Designing a minibinder against a bacterial DNA-(apurinic or apyrimidinic site) lyase

A tyrosine is the only aromatic residue at this site on the lyase, a largely helical surface of aliphatic side chains with a few charges. The binder is a 72-residue helical protein that meets it with helices 1 and 2. All structures here are models, and every gain, loss or neutral result is a computational estimate.

Target sequence: MAGLGNIYVCEALWRARISPRRQAGTIKGERAERLASAVRNVIAEAIEAGGSTLRDYAGADGALGYFQHRFDAYGREGQPCRGAVAGSRCGKPIIRIVQQGRSTFHCPKCQR

Starting binder: QKKKERYALFLLKALGKLMASGDRKDKEAFLKFIDRAEKGNVEEAFREFEKEMGDDLSEDLKKAFDDFLENQ

Here is the predicted structure of the unmutated complex.
């Protein structure tokens, strides 16, 4: 994904537990359902942030308002994953890779 | 089944475009689209979504949606 939307794509993929390296044609069944749900939730939270003390943004700077303190993947290279594995925190370090000239961040354990 | 898979991919692509350039009104329209599409006809839901979007964003998303339909 080009542009500043990469931040929210990273966050949606983390929530859906989908690897950014996974080929699109293999996103099937439960993965597809999780992805659709994750996208809806990311949009809904972005809209709600505009109604709180956080500013509503429609760009890179705006996209960082409400979500800055709640990023689970983007910008967190080397930091522990906040996901859960069998009731325990994952803790696996977030990895940064480069895709199409853009940084993509993901958990190599939770995102498959 | 395949329709749901392609739909999820469309949503991810639209998410990227909306968060990059869409305003609050575009984001609200997208959420309405999702709710309508899950309850009924995806094509009809998208036509309503197009009416609510800004012109530049609508063009980009229409291409993505047409790709979704043609690759069923």
């Amino acid at each position: 994904m080009a542009g500043l939307g990469n931040i929210y794509v990273c966050e949606a993929l983390w929530r859906a537990r989908i690897s950014p390296r996974r080929q699109a044609g293999t996103i099937k069944g439960e993965r597809a359902e999780r992805l659709a749900s994750a996208v809806r939730n990311v949009i809904a939270e972005a809209i709600e942030a505009g109604g709180s003390t956080l500013r509503d943004y429609a760009g890179a700077d705006g996209a960082l308002g409400y979500f800055q303190h709640r990023f689970d993947a983007y910008g967190r290279e080397g930091q522990p994953c906040r996901g859960a594995v069998a009731g325990s925190r994952c803790g696996k370090p977030i990895i940064r890779i480069v895709q199409q000239g853009r940084s993509t961040f993901h958990c190599p354990k939770c995102q498959r | 089944q395949k329709k749901k898979e392609r739909y999820a991919l469309f949503l991810l692509k639209a998410l990227g475009k909306l968060m990059a350039s869409g305003d609050r009104k575009d984001k609200e329209a997208f959420l309405k689209f999702i709710d309508r599409a899950e309850k009924g006809n995806v094509e009809e839901a998208f036509r309503e979504f197009e009416k609510e979007m800004g012109d530049d964003l609508s063009e980009d998303l229409k291409k993505a949606f047409d790709d979704f339909l043609e690759n069923q």

Each design adds mutations to the current lead, initially the starting binder, and is compared with it.

1. Q: What do G16W and A20H do in the binder's helix 1? A: Predicted binding is about the same, so neither is kept. Binder G16 only grazes the target's M1, G5 and V9, whereas W16 rests against its N6, V9 and R102. H20, like the alanine before it, makes only glancing contact. Added contact need not bring a predicted gain.

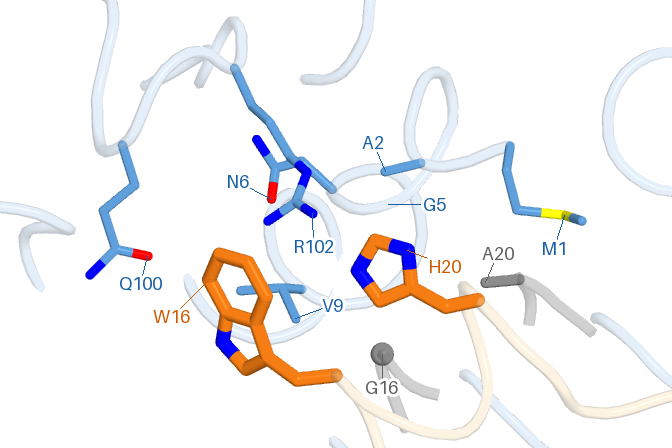
G16W and A20H near target M1, N6, V9 and R102, with old side chains gray, new ones orange and target residues blue. The close-ups each come from a single predicted structure, whose polar contacts are dashed; the discussion ignores those that don't recur across predictions.

2. Q: How does L9F, also in helix 1, fare? A: The calculation is indifferent, and L9 stays. Both side chains lie against target A24. Nearby, binder A8 trades target A32 and L35 for I27, so the larger ring seems to rearrange contacts without improving them.

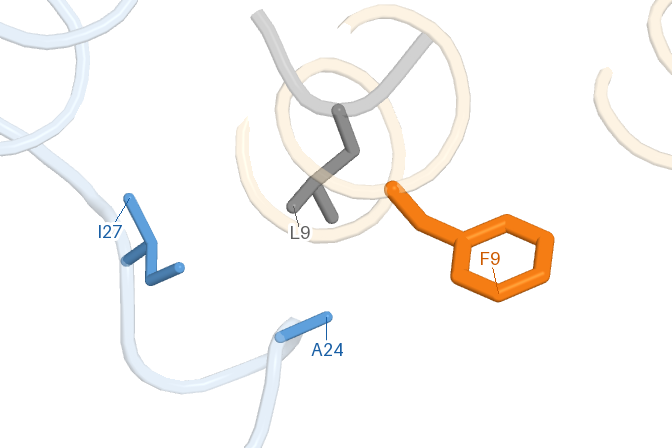
L9F beside target A24 and I27.

3. Q: What follows from K27L and L31W in helix 2? A: Predicted binding hardly moves, and the current lead stands. Binder K27 leans on target I43 and I47, which L27 merely brushes. W31 keeps the leucine's contacts with target A44 and I47 but exchanges R40 for I43. Better and poorer contacts may cancel here.

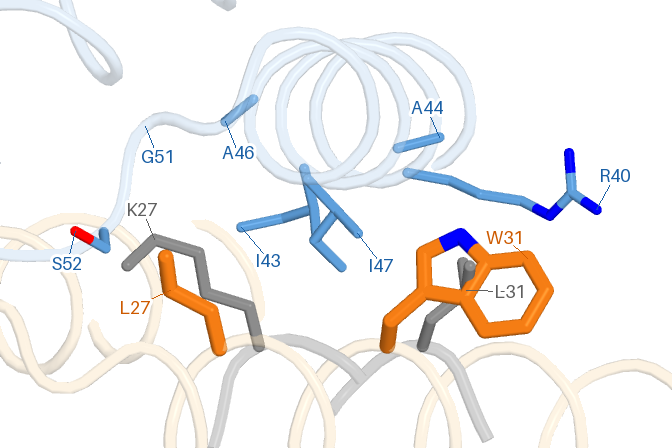
L31W and K27L with target R40, I43, A44 and I47.

4. Q: What about L15M in helix 1 with I34V in helix 2? A: The pair is neutral in the calculation and is set aside. Binder L15 sits among target Y8, V39, V42 and I43, and the flexible methionine fits the same hydrophobic patch, touching V9 in place of V42. The smaller V34 still meets target R40.

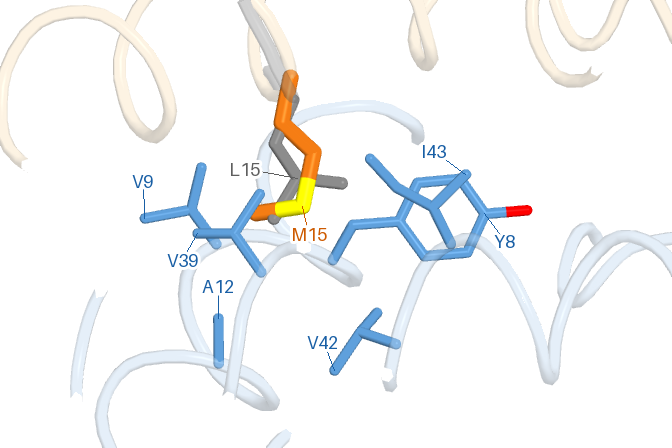
L15M among target Y8, V9, V39, V42 and I43.

5. Q: And L15M paired with G16A? A: This design is predicted to bind more tightly and becomes the current lead, carrying both mutations. Binder M15 makes the same contacts as in design 4, while A16 only skims target G5 and V9. Alanine favors a helix more than glycine does, so it may steady this segment. Neither mutation is tested alone, however, so the credit stays shared.

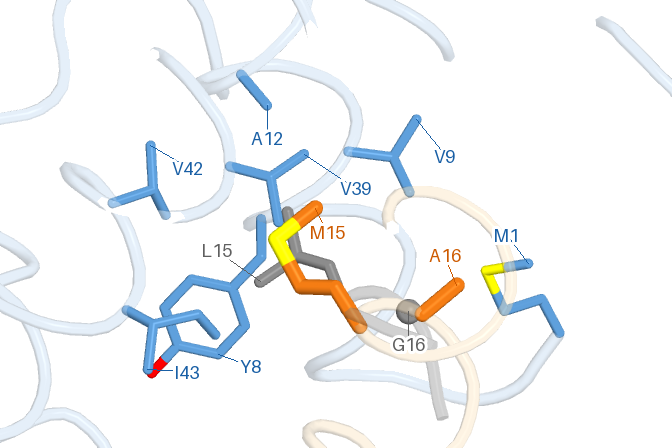
L15M and G16A near target M1, Y8, V9, V39 and I43.

6. Q: What happens when E38R reverses a charge in helix 2? A: The result is a predicted loss, and E38 remains. The binder's glutamate has no persistent target contact in the current lead, while the arginine hydrogen-bonds to target S37. A positive charge near target R40 may cost more than that bond returns.

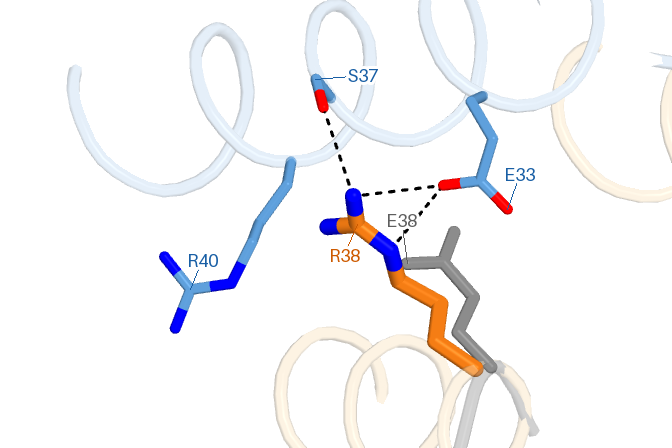
E38R with target E33, S37 and R40, the old binder laid onto the new pose.

7. Q: How does the calculation treat A8V in helix 1? A: It is disfavored and dropped. Binder A8 nestles against target A32 and L35, and valine reaches A36 as well. Yet binder E5 loses target A32, and binder L11 loses target V39. The branched side chain probably crowds a close approach between helices.

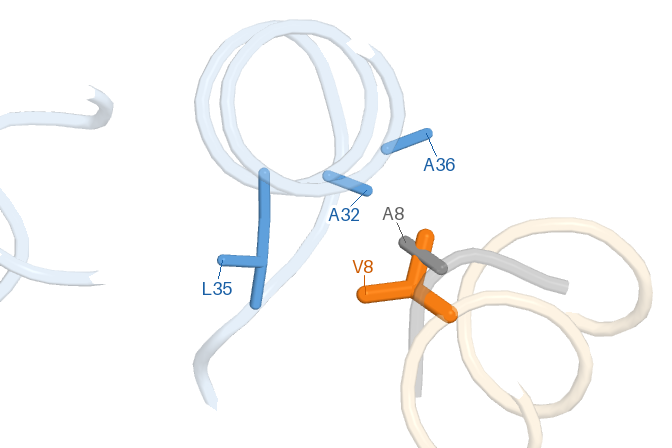
A8V facing target A32, L35 and A36.

8. Q: What does shortening a helix 1 side chain through E5D do? A: Predicted binding is stronger, and this design takes over as the current lead. Binder D5 keeps the glutamate's contacts with target K28 and A32 and adds a hydrogen bond to the backbone of G29. The shorter side chain appears to place its carboxylate well for accepting a bond from this loop.

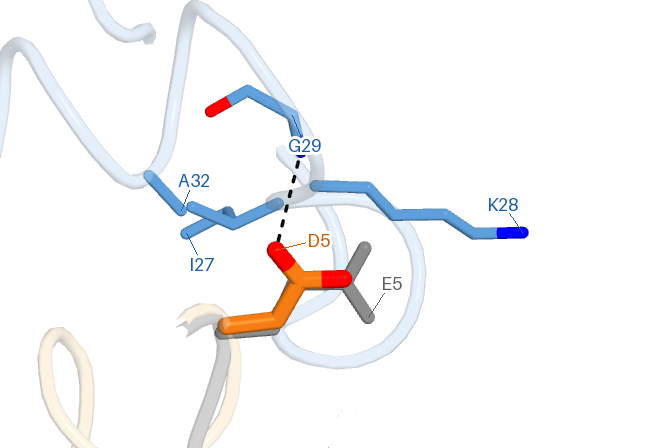
E5D beside target I27, K28, G29 and A32.

9. Q: What comes of L18F in helix 1 and K27I in helix 2? A: Together they are predicted to bind more weakly, so both are discarded. Binder position 18 makes no lasting target contact with either side chain. I27 keeps the lysine's contact with target I47 but swaps A46 for L54, and binder M19 loses target I43. Either mutation could be responsible.

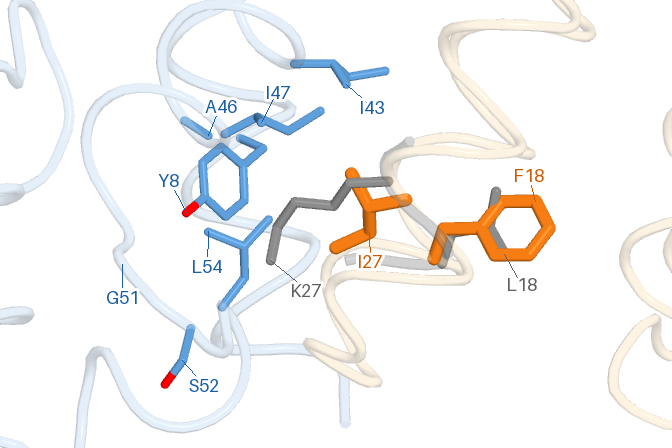
K27I and L18F with target Y8, I43, A46, I47 and L54.

10. Q: How does helix 1 respond to L9K and L11Q? A: There is a large predicted loss, and both leucines stay. Binder L9 touches target A24 and I27, but K9 retains only A24. Binder L11 lies against target A36 and V39, which Q11 scarcely reaches. Polar groups likely suit this hydrophobic stretch poorly, though the two effects cannot be separated.

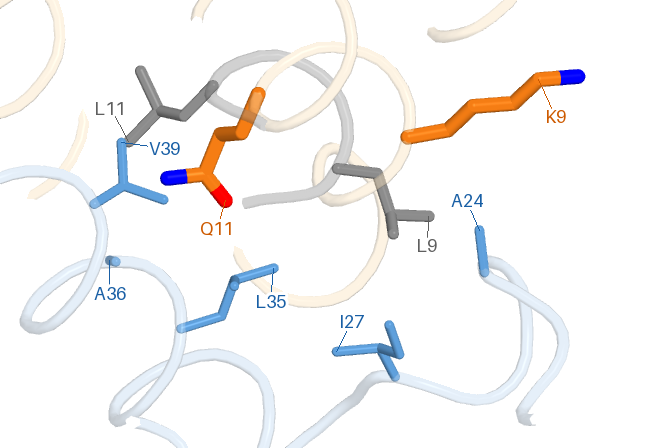
L9K and L11Q opposite target A24, I27, L35, A36 and V39.

11. Q: What is the effect of M15G in helix 1 plus R24W in helix 2? A: Predicted binding is weaker, leaving the current lead in place. Glycine gives up binder M15's contacts with target V9, V39 and V42 and only grazes Y8 and I43. W24 spreads over target A46, I47, G50, G62 and A63 but lacks the arginine's hydrogen bond to the I47 backbone. The new surface apparently fails to offset the emptied patch, the missing bond, or both.

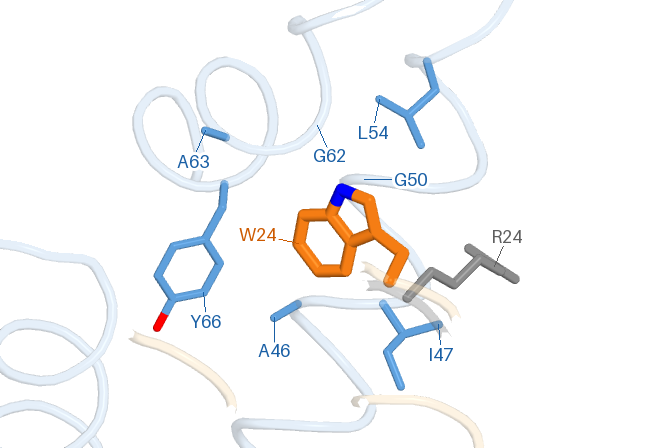
R24W near target A46, I47, G50, G62 and A63.

12. Q: What does K4R change near the beginning of helix 1? A: Predicted affinity is essentially level, and K4 is retained. In the current lead the binder's lysine just brushes target A32, whereas arginine forms a salt bridge with target E33. Such a peripheral ion pair may add little because water competes for both charges.

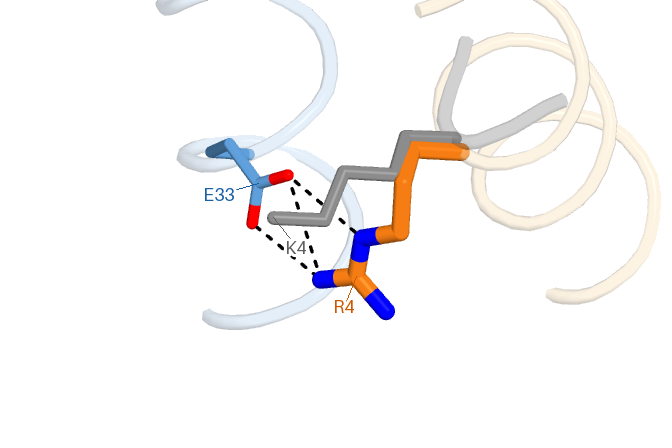
K4R with target E33.

13. Q: Where do M19W in helix 1 and D35L in helix 2 leave the binder? A: They are strongly disfavored by the calculation, and neither is adopted. Binder M19 touches target Y8 and I43, but W19 holds only Y8. Leucine cannot replace binder D35's salt bridge with target R40, and binder L31 loses that arginine too. Binder E38 pairs with it instead, evidently without rescuing the design. Both the bulky ring and the lost charge may contribute.

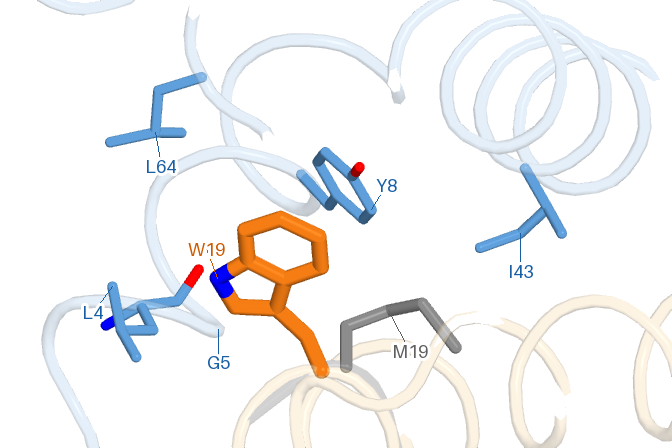
M19W near target L4, G5, Y8 and I43.

14. Q: What about K3L in helix 1 and F68M in helix 4? A: The pair brings a predicted gain, and both mutations enter the current lead. Neither binder position contacts the target consistently, before or after, so the contacts do not explain the result. An effect on the binder's own fold is possible.

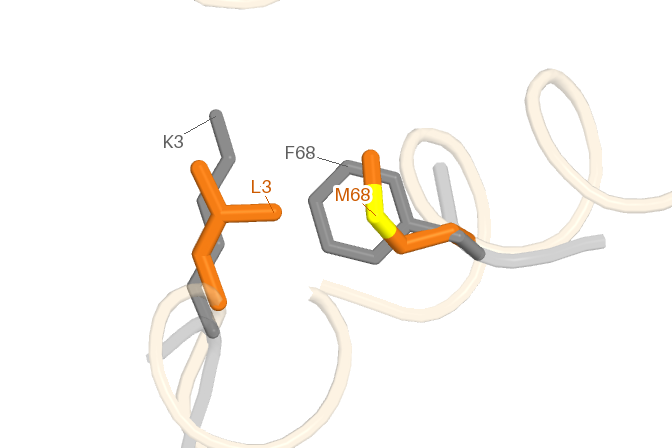
K3L and F68M, with no target residue close enough to be drawn.

15. Q: How does A8F play out in helix 1? A: Predicted binding is much weaker, so A8 stays. The ring keeps target A32 and L35 and adds I27, but binder D5 loses target K28, A32 and its hydrogen bond to G29. As with valine, extra bulk here seems to push the neighboring turn off the target.

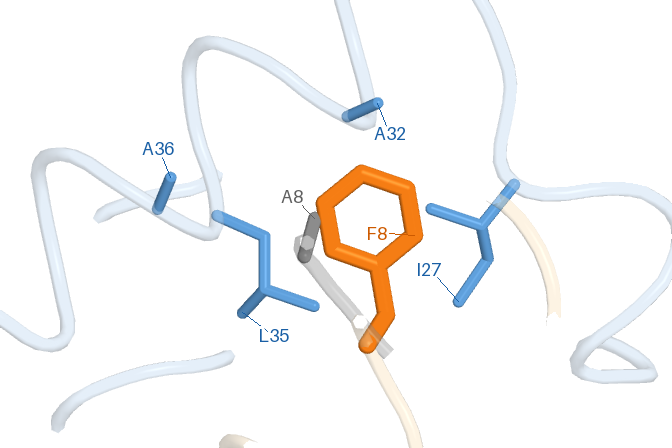
A8F with target I27, A32, L35 and A36.

16. Q: What results from D5A in helix 1 with I34G in helix 2? A: The calculation disfavors the pair, and the current lead is unchanged. Binder A5 touches target G25, giving up the aspartate's K28 and A32 contacts and its G29 hydrogen bond. G34 all but loses the isoleucine's contact with target R40. The binder also shifts position, perhaps because both helices lose a foothold.

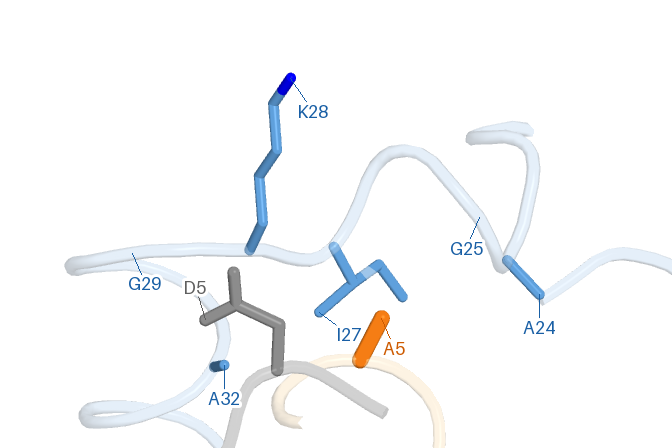
D5A near target G25, K28, G29 and A32.

17. Q: How does S21N in helix 1 compare? A: Predicted binding shows no real change, and S21 is kept. The binder's serine makes only a passing contact with target L4, and asparagine has no regular partner, as fits a position on the fringe of the interface.

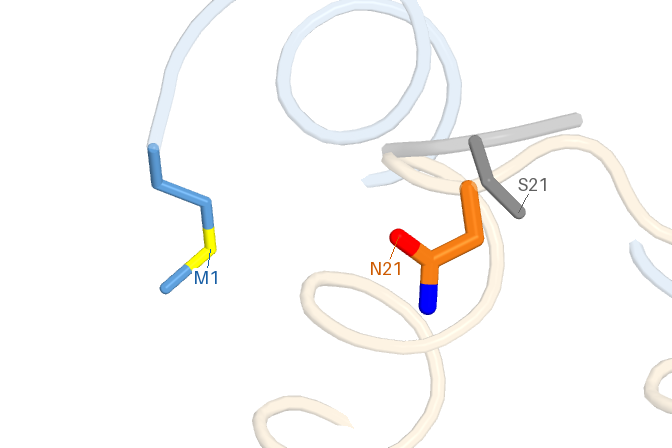
S21N with target M1.

The best design overall is design 14, which carries K3L, E5D, L15M, G16A and F68M. Its interface is modelled with confidence, and it shows a large predicted gain over the starting binder.

Final binder: QKLKDRYALFLLKAMAKLMASGDRKDKEAFLKFIDRAEKGNVEEAFREFEKEMGDDLSEDLKKAFDDMLENQ

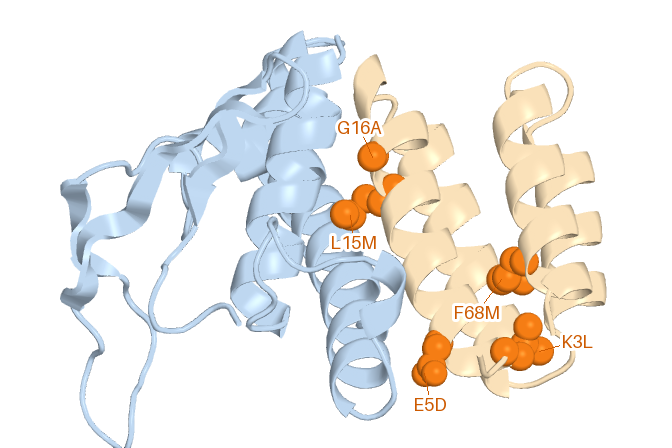
The final complex, with the target pale blue, the binder pale orange and side chains that differ from the start as orange spheres.

What does this target want from a binder? The predictions favor a hydrophobic center, with leucines at binder positions 9, 11 and 12 covering target V9, A24, I27, L35, A36 and V39. Methionine or leucine at binder 15, with methionine at 19, suits the patch around target Y8 and I43. Binder 8 is best left as alanine against target A32 and L35, and alanine at 16 is favored in combination with M15. On helix 2, binder K27, E28, F30, L31 and I34 cover target R40, I43, A44 and I47.

Polar contacts frame this center. The clearest single preference is aspartate at binder 5, bonded to the target's G29 backbone. The final model also keeps binder D35 paired with target R40 and binder R24 bonded to the I47 backbone, although neither is tested alone.

The predictions argue against bulk at binder 8 and arginine at 38. On the evidence of paired mutations, they also discourage polar residues at 9 and 11, glycine at 15 or 34, and tryptophan at 19 together with loss of the charge at 35. Larger rings and extra peripheral salt bridges bring no predicted gain in these designs, so a close fit appears to matter more than added contact.